# Reshaping a nanobody against a non-heme chloroperoxidase

The target, from a Sphingobacterium non-heme chloroperoxidase: MTERNFKSSKIRIGDISISYYIKSALTSEPTETIIFIHGFPFNKKTWKPQLESLADNVTGIAIDVRGHGNTTAGHGFFSVDVFAKDLVVFIKKLDLEQVTFMWYIHGRIYCT

The starting binder, a 123-residue nanobody: QVQLVETGGGLVQAGGSLRLSCVASGGTSSISYIGWFRQAPGKERDFVAGIFLSNGKTYYQDSVKGRFTISRDNAKNTVYLQMNSLKPEDTAVYYCKASVREFGGGFTIISVWGRGTLVTVSS

Computed backbone of the complex, before any changes:
Amino acid sequence: MTERNFKSSKIRIGDISISYYIKSALTSEPTETIIFIHGFPFNKKTWKPQLESLADNVTGIAIDVRGHGNTTAGHGFFSVDVFAKDLVVFIKKLDLEQVTFMWYIHGRIYCT
Amino acid sequence: QVQLVETGGGLVQAGGSLRLSCVASGGTSSISYIGWFRQAPGKERDFVAGIFLSNGKTYYQDSVKGRFTISRDNAKNTVYLQMNSLKPEDTAVYYCKASVREFGGGFTIISVWGRGTLVTVSS
Repeated sequence: MTERNFKSSKIRIGDISISYYIKSALTSEPTETIIFIHGFPFNKKTWKPQLESLADNVTGIAIDVRGHGNTTAGHGFFSVDVFAKDLVVFIKKLDLEQVTFMWYIHGRIYCT
Repeated sequence: QVQLVETGGGLVQAGGSLRLSCVASGGTSSISYIGWFRQAPGKERDFVAGIFLSNGKTYYQDSVKGRFTISRDNAKNTVYLQMNSLKPEDTAVYYCKASVREFGGGFTIISVWGRGTLVTVSS
């Protein structure tokens, strides 16, 4: 059985460079993608254990939110709208399908 | 815990049809995806068809497109594989697999496999 490791990468999204971990699925079947979103003031390292435990047909991605970790801050003010736009472009540029978001809020994990 | 049981396998002549059932039990609301795989003697387990349960989108291996149809009966927690125009090369043990979301102690998605059902297609 081949051990699957995640790797660090970056991608330009508008005025920022989003830093993320990615653990690609290792299977011939269709995959689903989970994007893990850290809470304030953390970063993508929060999700390392989850990335390591994913099923073979699941691609895991853990991002640093705008202005956190190794993702640049860009210009202007942070807002929910800016964050949502960052994610939409990120998904499109990586050509991701079957995407589920998992985020950490107030000590709990949420899925959509 | 999610458990999967395959039924519907058997012996059929080439050109015939079979319908396989994958019956899920135990926490079935946590299942995000069900796929069918097959393993012929001496070969590795290969993907056949899959369905994502949130949006119903289906996927097929090229060699079965147009002959096989995957579908779901939500009321029975069952996913079907309708196999038409069967060929001797379709002979294999057929397995269903579920991707199961688990939230205890942190989030993960695990794979759960059934025990398989034998399909034999005679020429």

The target site includes hydrophobic strand residues (I34, F36, V58, M102, I109 and C111), an acidic stretch around E29, P30, T31 and E32, and polar residues such as Q50, N57, Q98 and T100. Numbering runs sequentially along each chain and follows no antibody scheme.

All structures and binding outcomes here are computed predictions, with no experimental measurement behind them. Each round makes substitutions in the working design, the best binder so far, and is judged against it.

## 1. Y59M+T108S

Benchmarked against the starting design, Y59M+T108S ranks lower for predicted binding. It replaces a CDR2 aromatic ring with a flexible chain and removes a methyl group in CDR3. Neither binder can be placed reliably on the target, so contacts offer no explanation. The starting sequence stays.

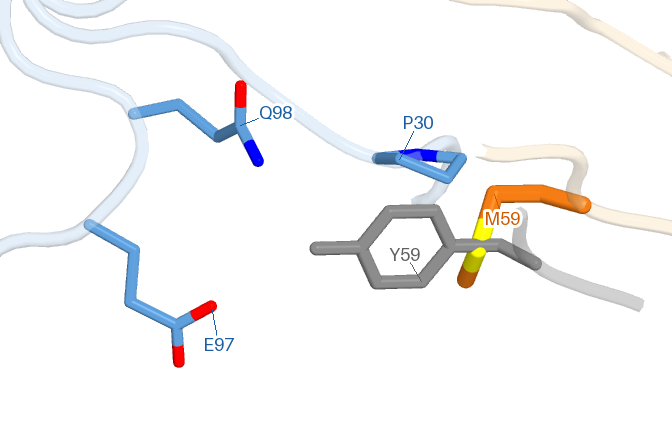
Binder Y59M, with the old side chain in gray, the new one in orange, and target P30, E97 and Q98 in blue. The close-ups each come from a single predicted structure, whose polar contacts are dashed; a bond that most other predictions lack is treated as absent in the text.

## 2. L53W+T108G

Per the model, L53W+T108G probably enhances recognition of the target. A credible pose emerges, in which G108 of CDR3 grazes target I34 and M102, while W53 of CDR2 finds no consistent partner. Removing the threonine side chain may let CDR3 settle against the target, though neither substitution is tested alone. Both enter the working design.

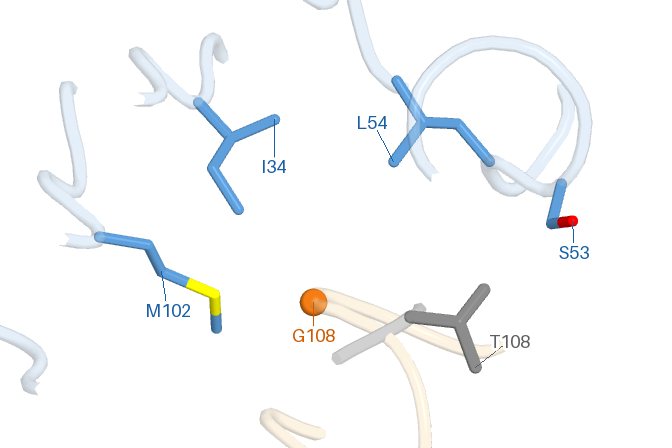
Binder T108G with target I34, S53, L54 and M102.

## 3. Y33W+F103V

The predicted affinity with Y33W+F103V trails that of the working design by a wide margin. Beforehand, Y33 in CDR1 rests against target E29 and P30, and F103 in CDR3 covers target M102 and C111. Afterwards, the pose is uncertain. Either enlarging the first ring or removing the second could spoil the fit, and the pair is dropped.

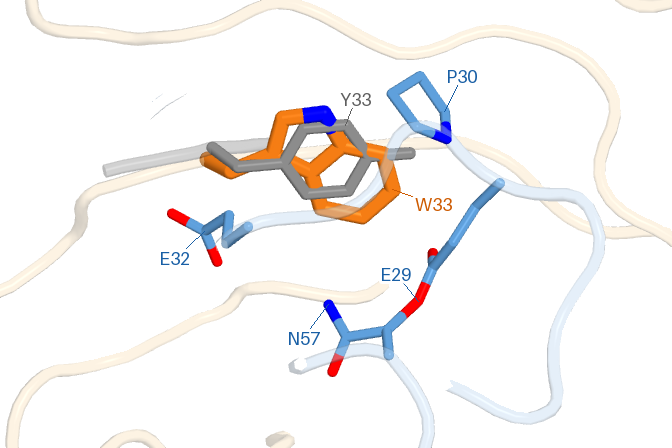
Binder Y33W with target E29, P30, E32 and N57.

## 4. S54P

With S54P, the binder is predicted to rank below the working design. S54 in CDR2 hydrogen-bonds to target Q98, whereas the proline variant has no dependable placement. Proline lacks a hydroxyl and restricts the backbone, and either property could account for the decline. Serine stays.

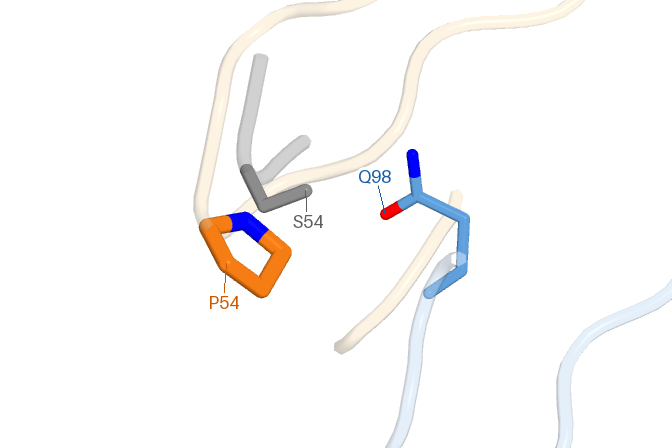
Binder S54P with target Q98.

## 5. S99N

The modelled complex with S99N is likely much tighter than with the working design. Serine at this CDR3 position hydrogen-bonds to target E32, and asparagine keeps that bond while also reaching target N57. Elsewhere, binder Y33 gains a hydrogen bond to target E29, and binder F52 meets target T31. The longer amide appears to bridge two parts of the site and help seat neighbouring loops. S99N is carried forward.

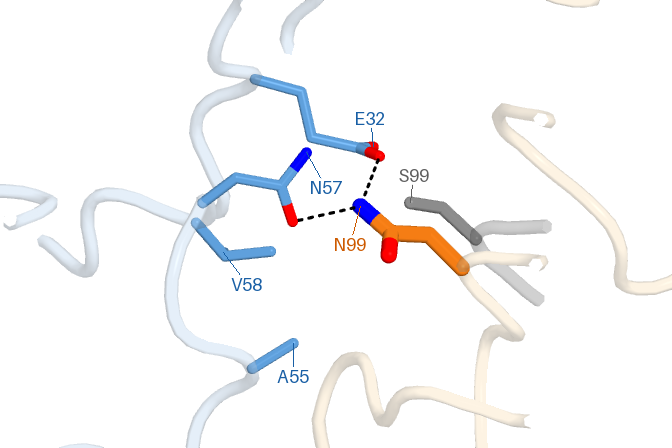
Binder S99N with target E32, A55, N57 and V58.

## 6. E102T+F107V

Compared with the working design, E102T+F107V ranks higher for computed binding. In CDR3, position 102 only brushes target M102, before and after. V107 retains the phenylalanine's packing against target Q50 and I109 and adds target M102, while the binder's own I109 loses contact with target E32.

The gain could reflect valine's fit or the removal of a negative charge near a hydrophobic surface. Both substitutions join the working design.

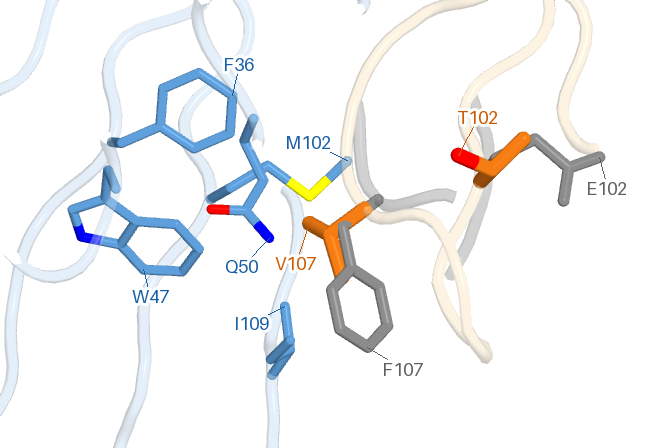
Binder E102T+F107V with target F36, W47, Q50, M102 and I109.

## 7. N99H

Per the model, N99H probably impairs recognition severely. Histidine still hydrogen-bonds to target E32 and N57, and binder K57 and Y59 even gain polar contacts with target E97. However, binder K97 loses its bond to target N57, F103 leaves target M102, and binder I109 loses its backbone hydrogen bond with target A55.

The ring seems to preserve local bonds while displacing the rest of CDR3, a reason to look beyond the substituted residue. N99 stays.

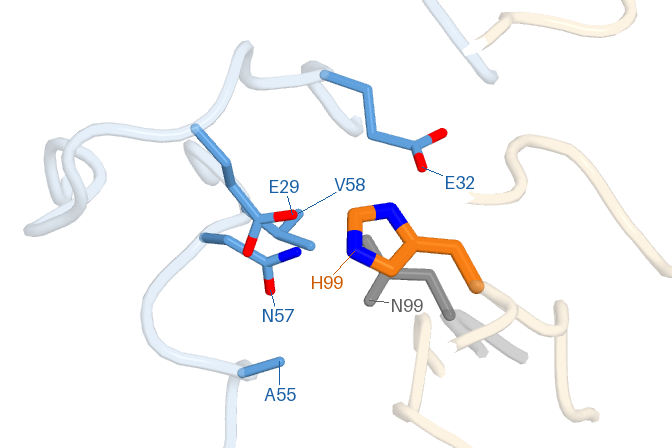
Binder N99H with target E29, E32, A55, N57 and V58.

## 8. G108N

The expected affinity with G108N falls far short of the working design's. Glycine lies lightly against target I34, F36, L54 and M102. Asparagine hydrogen-bonds to target S53 and the backbone of Q50 and S53, and leans on target L54.

These added contacts do not explain the loss. Burying an amide beside a hydrophobic patch may be costly, or the loop may need glycine's backbone freedom. G108 is retained.

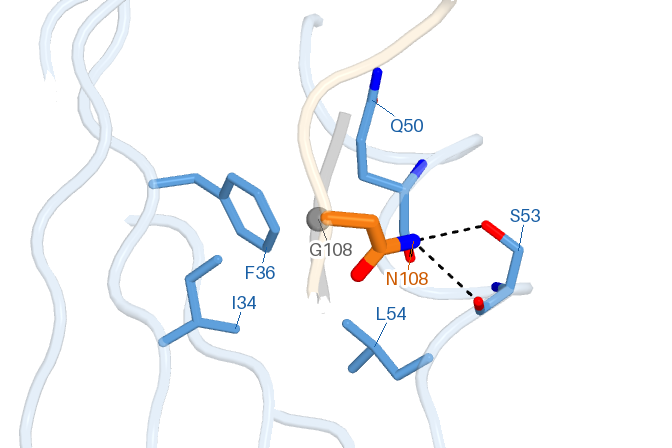
Binder G108N with target I34, F36, Q50, S53 and L54.

## 9. S54H+G108E

With S54H+G108E, the binder is predicted to rank far below the working design. H54 gives up serine's hydrogen bond to target Q98 without a steady replacement. E108 merely skims target S53, losing glycine's light hydrophobic contacts. A carboxylate probably suits that patch poorly, but either substitution may contribute, and neither is kept.

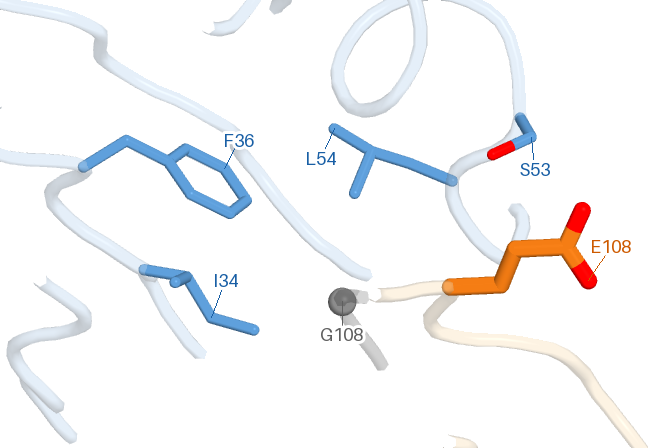
Binder G108E with target I34, F36, S53 and L54.

## 10. N99Y+I109Q

The computed complex with N99Y+I109Q is likely far looser than with the working design. Before the change, N99 bridges target E32 and N57, while binder I109 sits against target I34 and V58 and pairs its backbone with target A55. The variant has no reliable pose. Tyrosine may crowd the bridge, and glutamine brings a polar group to a hydrophobic contact. Both are discarded.

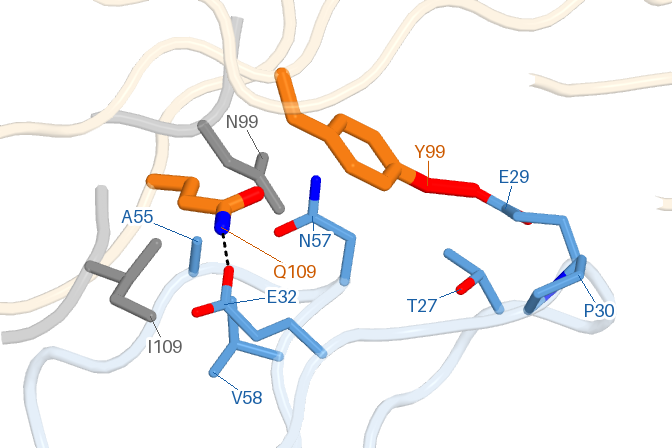
Binder N99Y+I109Q with target residues including E32, A55, N57 and V58.

## 11. R101E+F103D

Benchmarked against the working design, R101E+F103D ranks much lower for predicted binding. R101 had hydrogen-bonded to target T100, and F103 had covered target M102 and C111, but the variant cannot be placed with confidence. Two new carboxylates are plausibly a poor match for a hydrophobic surface with acidic neighbours. The working design is unchanged.

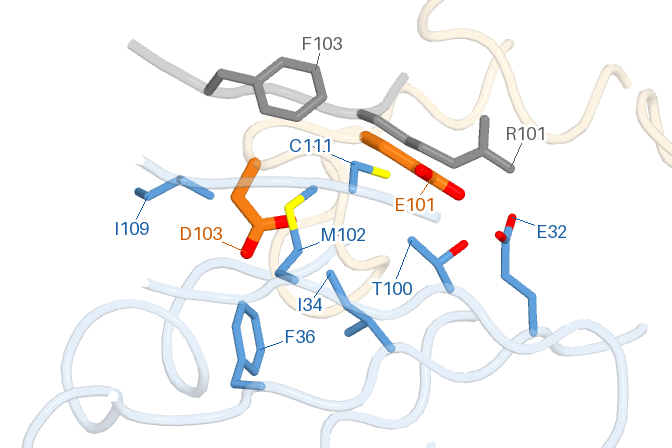
Binder R101E+F103D laid onto the earlier design's pose, with target residues including E32, T100, M102 and C111.

## 12. S32H

According to the model, S32H probably impairs recognition. Histidine keeps this CDR1 position's hydrogen bond to target E32 and adds packing against target T100. Binder R101, however, trades its hydrogen bond with T100 for contact with target M102 and C111. The larger side chain may be displacing a useful neighbour, and S32 stays.

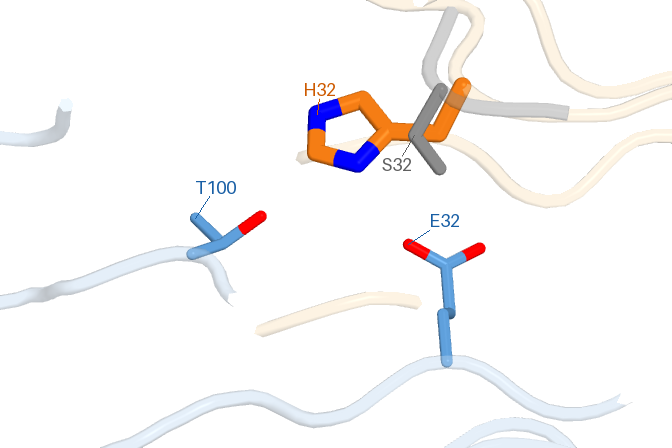
Binder S32H with target E32 and T100.

## 13. S32G+F52L

The modelled affinity with S32G+F52L lags far behind that of the working design. Glycine loses the hydrogen bond to target E32. In CDR2, F52 spans target P30, T31, E32 and Q98, whereas leucine reaches only Q98. Binder R101 also loses its bond to target T100. Both smaller residues leave the interface sparser, so the cost cannot be assigned to one. Neither is adopted.

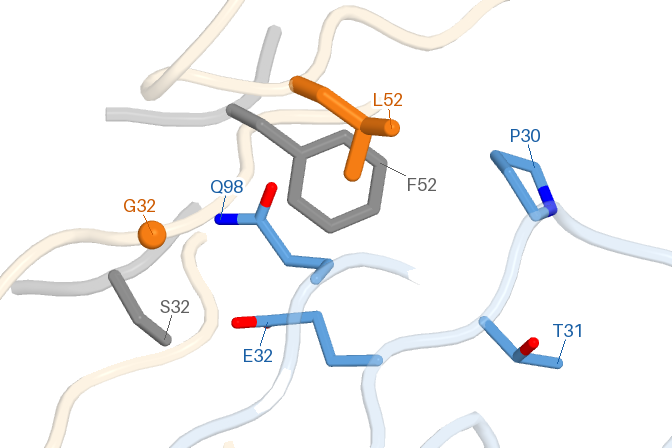
Binder S32G+F52L with target P30, T31, E32 and Q98.

## 14. Y33K

With Y33K, the binder is expected to rank far below the working design. Tyrosine hydrogen-bonds to target E29 and lies against E29 and P30. Lysine instead forms a salt bridge with E29 and a hydrogen bond to the P30 backbone. Meanwhile, binder N55, K97 and I109 lose their bonds to target Q98, N57 and A55, respectively. Complementary charge apparently cannot replace the ring's packing, and Y33 remains.

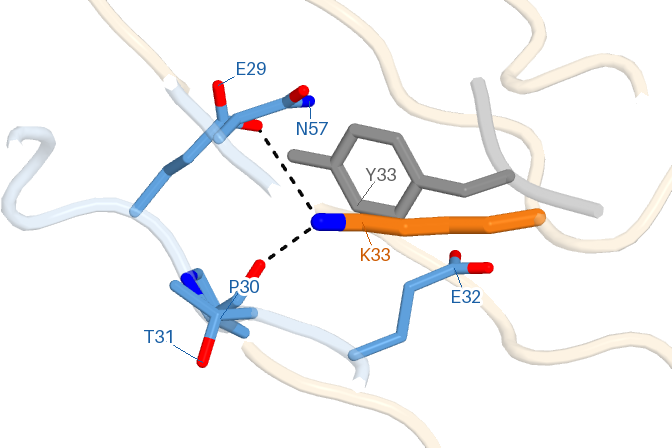
Binder Y33K with target E29, P30, T31, E32 and N57.

## 15. N99L+I109Y

The complex bearing N99L+I109Y is predicted to be much looser than with the working design, and no trustworthy pose emerges. Leucine is close to asparagine in size, but its side chain cannot hydrogen-bond to target E32 or N57. Tyrosine may be too bulky for isoleucine's place against target I34 and V58. Their effects cannot be separated, and both are dropped.

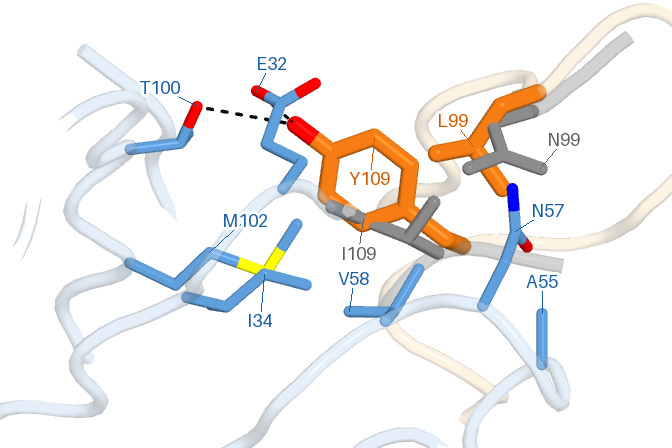
Binder N99L+I109Y with target residues including E32, I34, A55, N57 and V58.

## 16. V107S

Set against the working design, V107S ranks about equally for predicted binding. Valine's packing against target Q50, M102 and I109 fades to glancing contact with serine. In possible compensation, binder F103 reaches target I109, and binder I109 meets target E32. Position 107 thus seems not to need a hydrophobic side chain, but with no clear gain, valine stays.

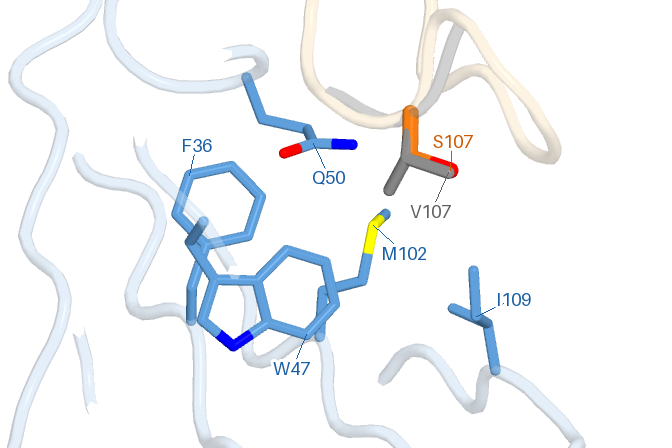
Binder V107S with target F36, W47, Q50, M102 and I109.

## 17. Y33L+Y59R

Per the model, Y33L+Y59R probably weakens recognition. Both new side chains still contact target P30, but L33 loses tyrosine's hydrogen bond and packing with target E29, and binder F52 slips off target E32. The missing E29 contacts are a plausible cause, although arginine's effect is not isolated. Both tyrosines are retained.

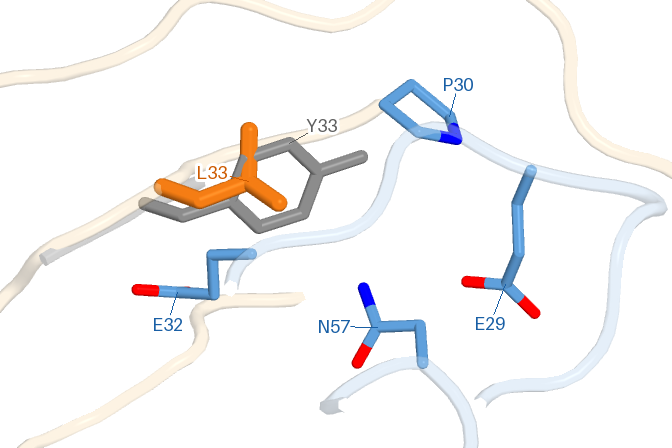
Binder Y33L with target E29, P30, E32 and N57.

## 18. Y33H+K97S

The computed affinity with Y33H+K97S trails far behind the working design's. H33 loses the contacts with target E29 and P30 and only grazes target E32. In CDR3, S97 forfeits lysine's salt bridge to target E29 and hydrogen bond to target N57. Binder F52 and S54 also lose contacts. Releasing E29 from both partners may unsettle the wider interface, and the pair is set aside.

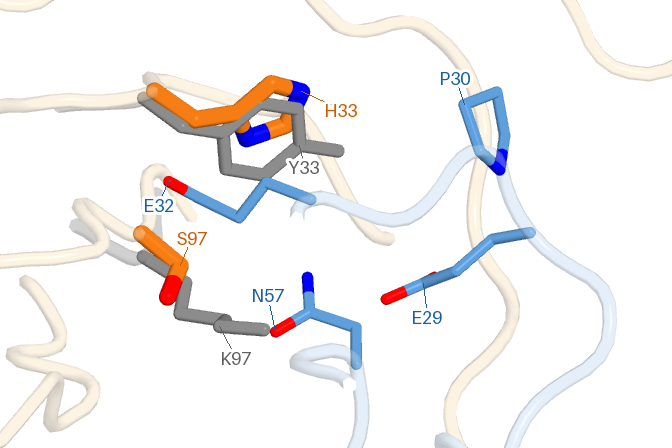
Binder Y33H+K97S with target E29, P30, E32 and N57.

## What this target wants from a binder

The best design carries L53W+S99N+E102T+F107V+T108G. It ranks far above the start for predicted binding, and its interface is modelled with moderate confidence.

Its sequence: QVQLVETGGGLVQAGGSLRLSCVASGGTSSISYIGWFRQAPGKERDFVAGIFWSNGKTYYQDSVKGRFTISRDNAKNTVYLQMNSLKPEDTAVYYCKANVRTFGGGVGIISVWGRGTLVTVSS

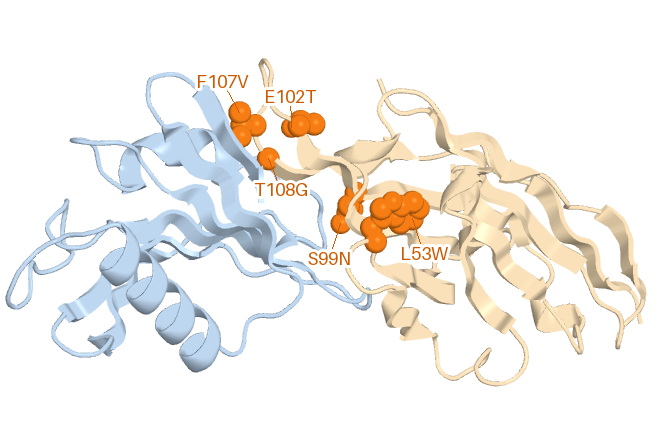
The whole final complex, with the target in pale blue, the binder in pale orange and side chains that differ from the start as orange spheres.

Around target E29 to E32, the predictions favor aromatic packing from binder Y33, F52 and Y59, supported by framework F37 and F47. They also favor well-fitted polar partners: binder K97 for target E29 and N57, a small S32 for target E32, S54 and N55 for target Q98, and R101 for target T100. The clearest single gain comes from asparagine at binder position 99, whose compact amide links target E32 and N57.

Over the hydrophobic strands, the predictions favor nonpolar side chains at binder F103 and I109, the latter also keeping its backbone bond to target A55, and glycine at 108. Binder position 107 accepts valine or serine. W53 and T102 make little or no direct contact, and their individual value is unknown.

The predictions argue against rings at binder positions 32 and 99, proline at 54, larger polar residues at 108, acidic residues facing the hydrophobic patch, and replacing Y33. They favor preserving the existing network over adding a hydrogen bond or salt bridge at its expense.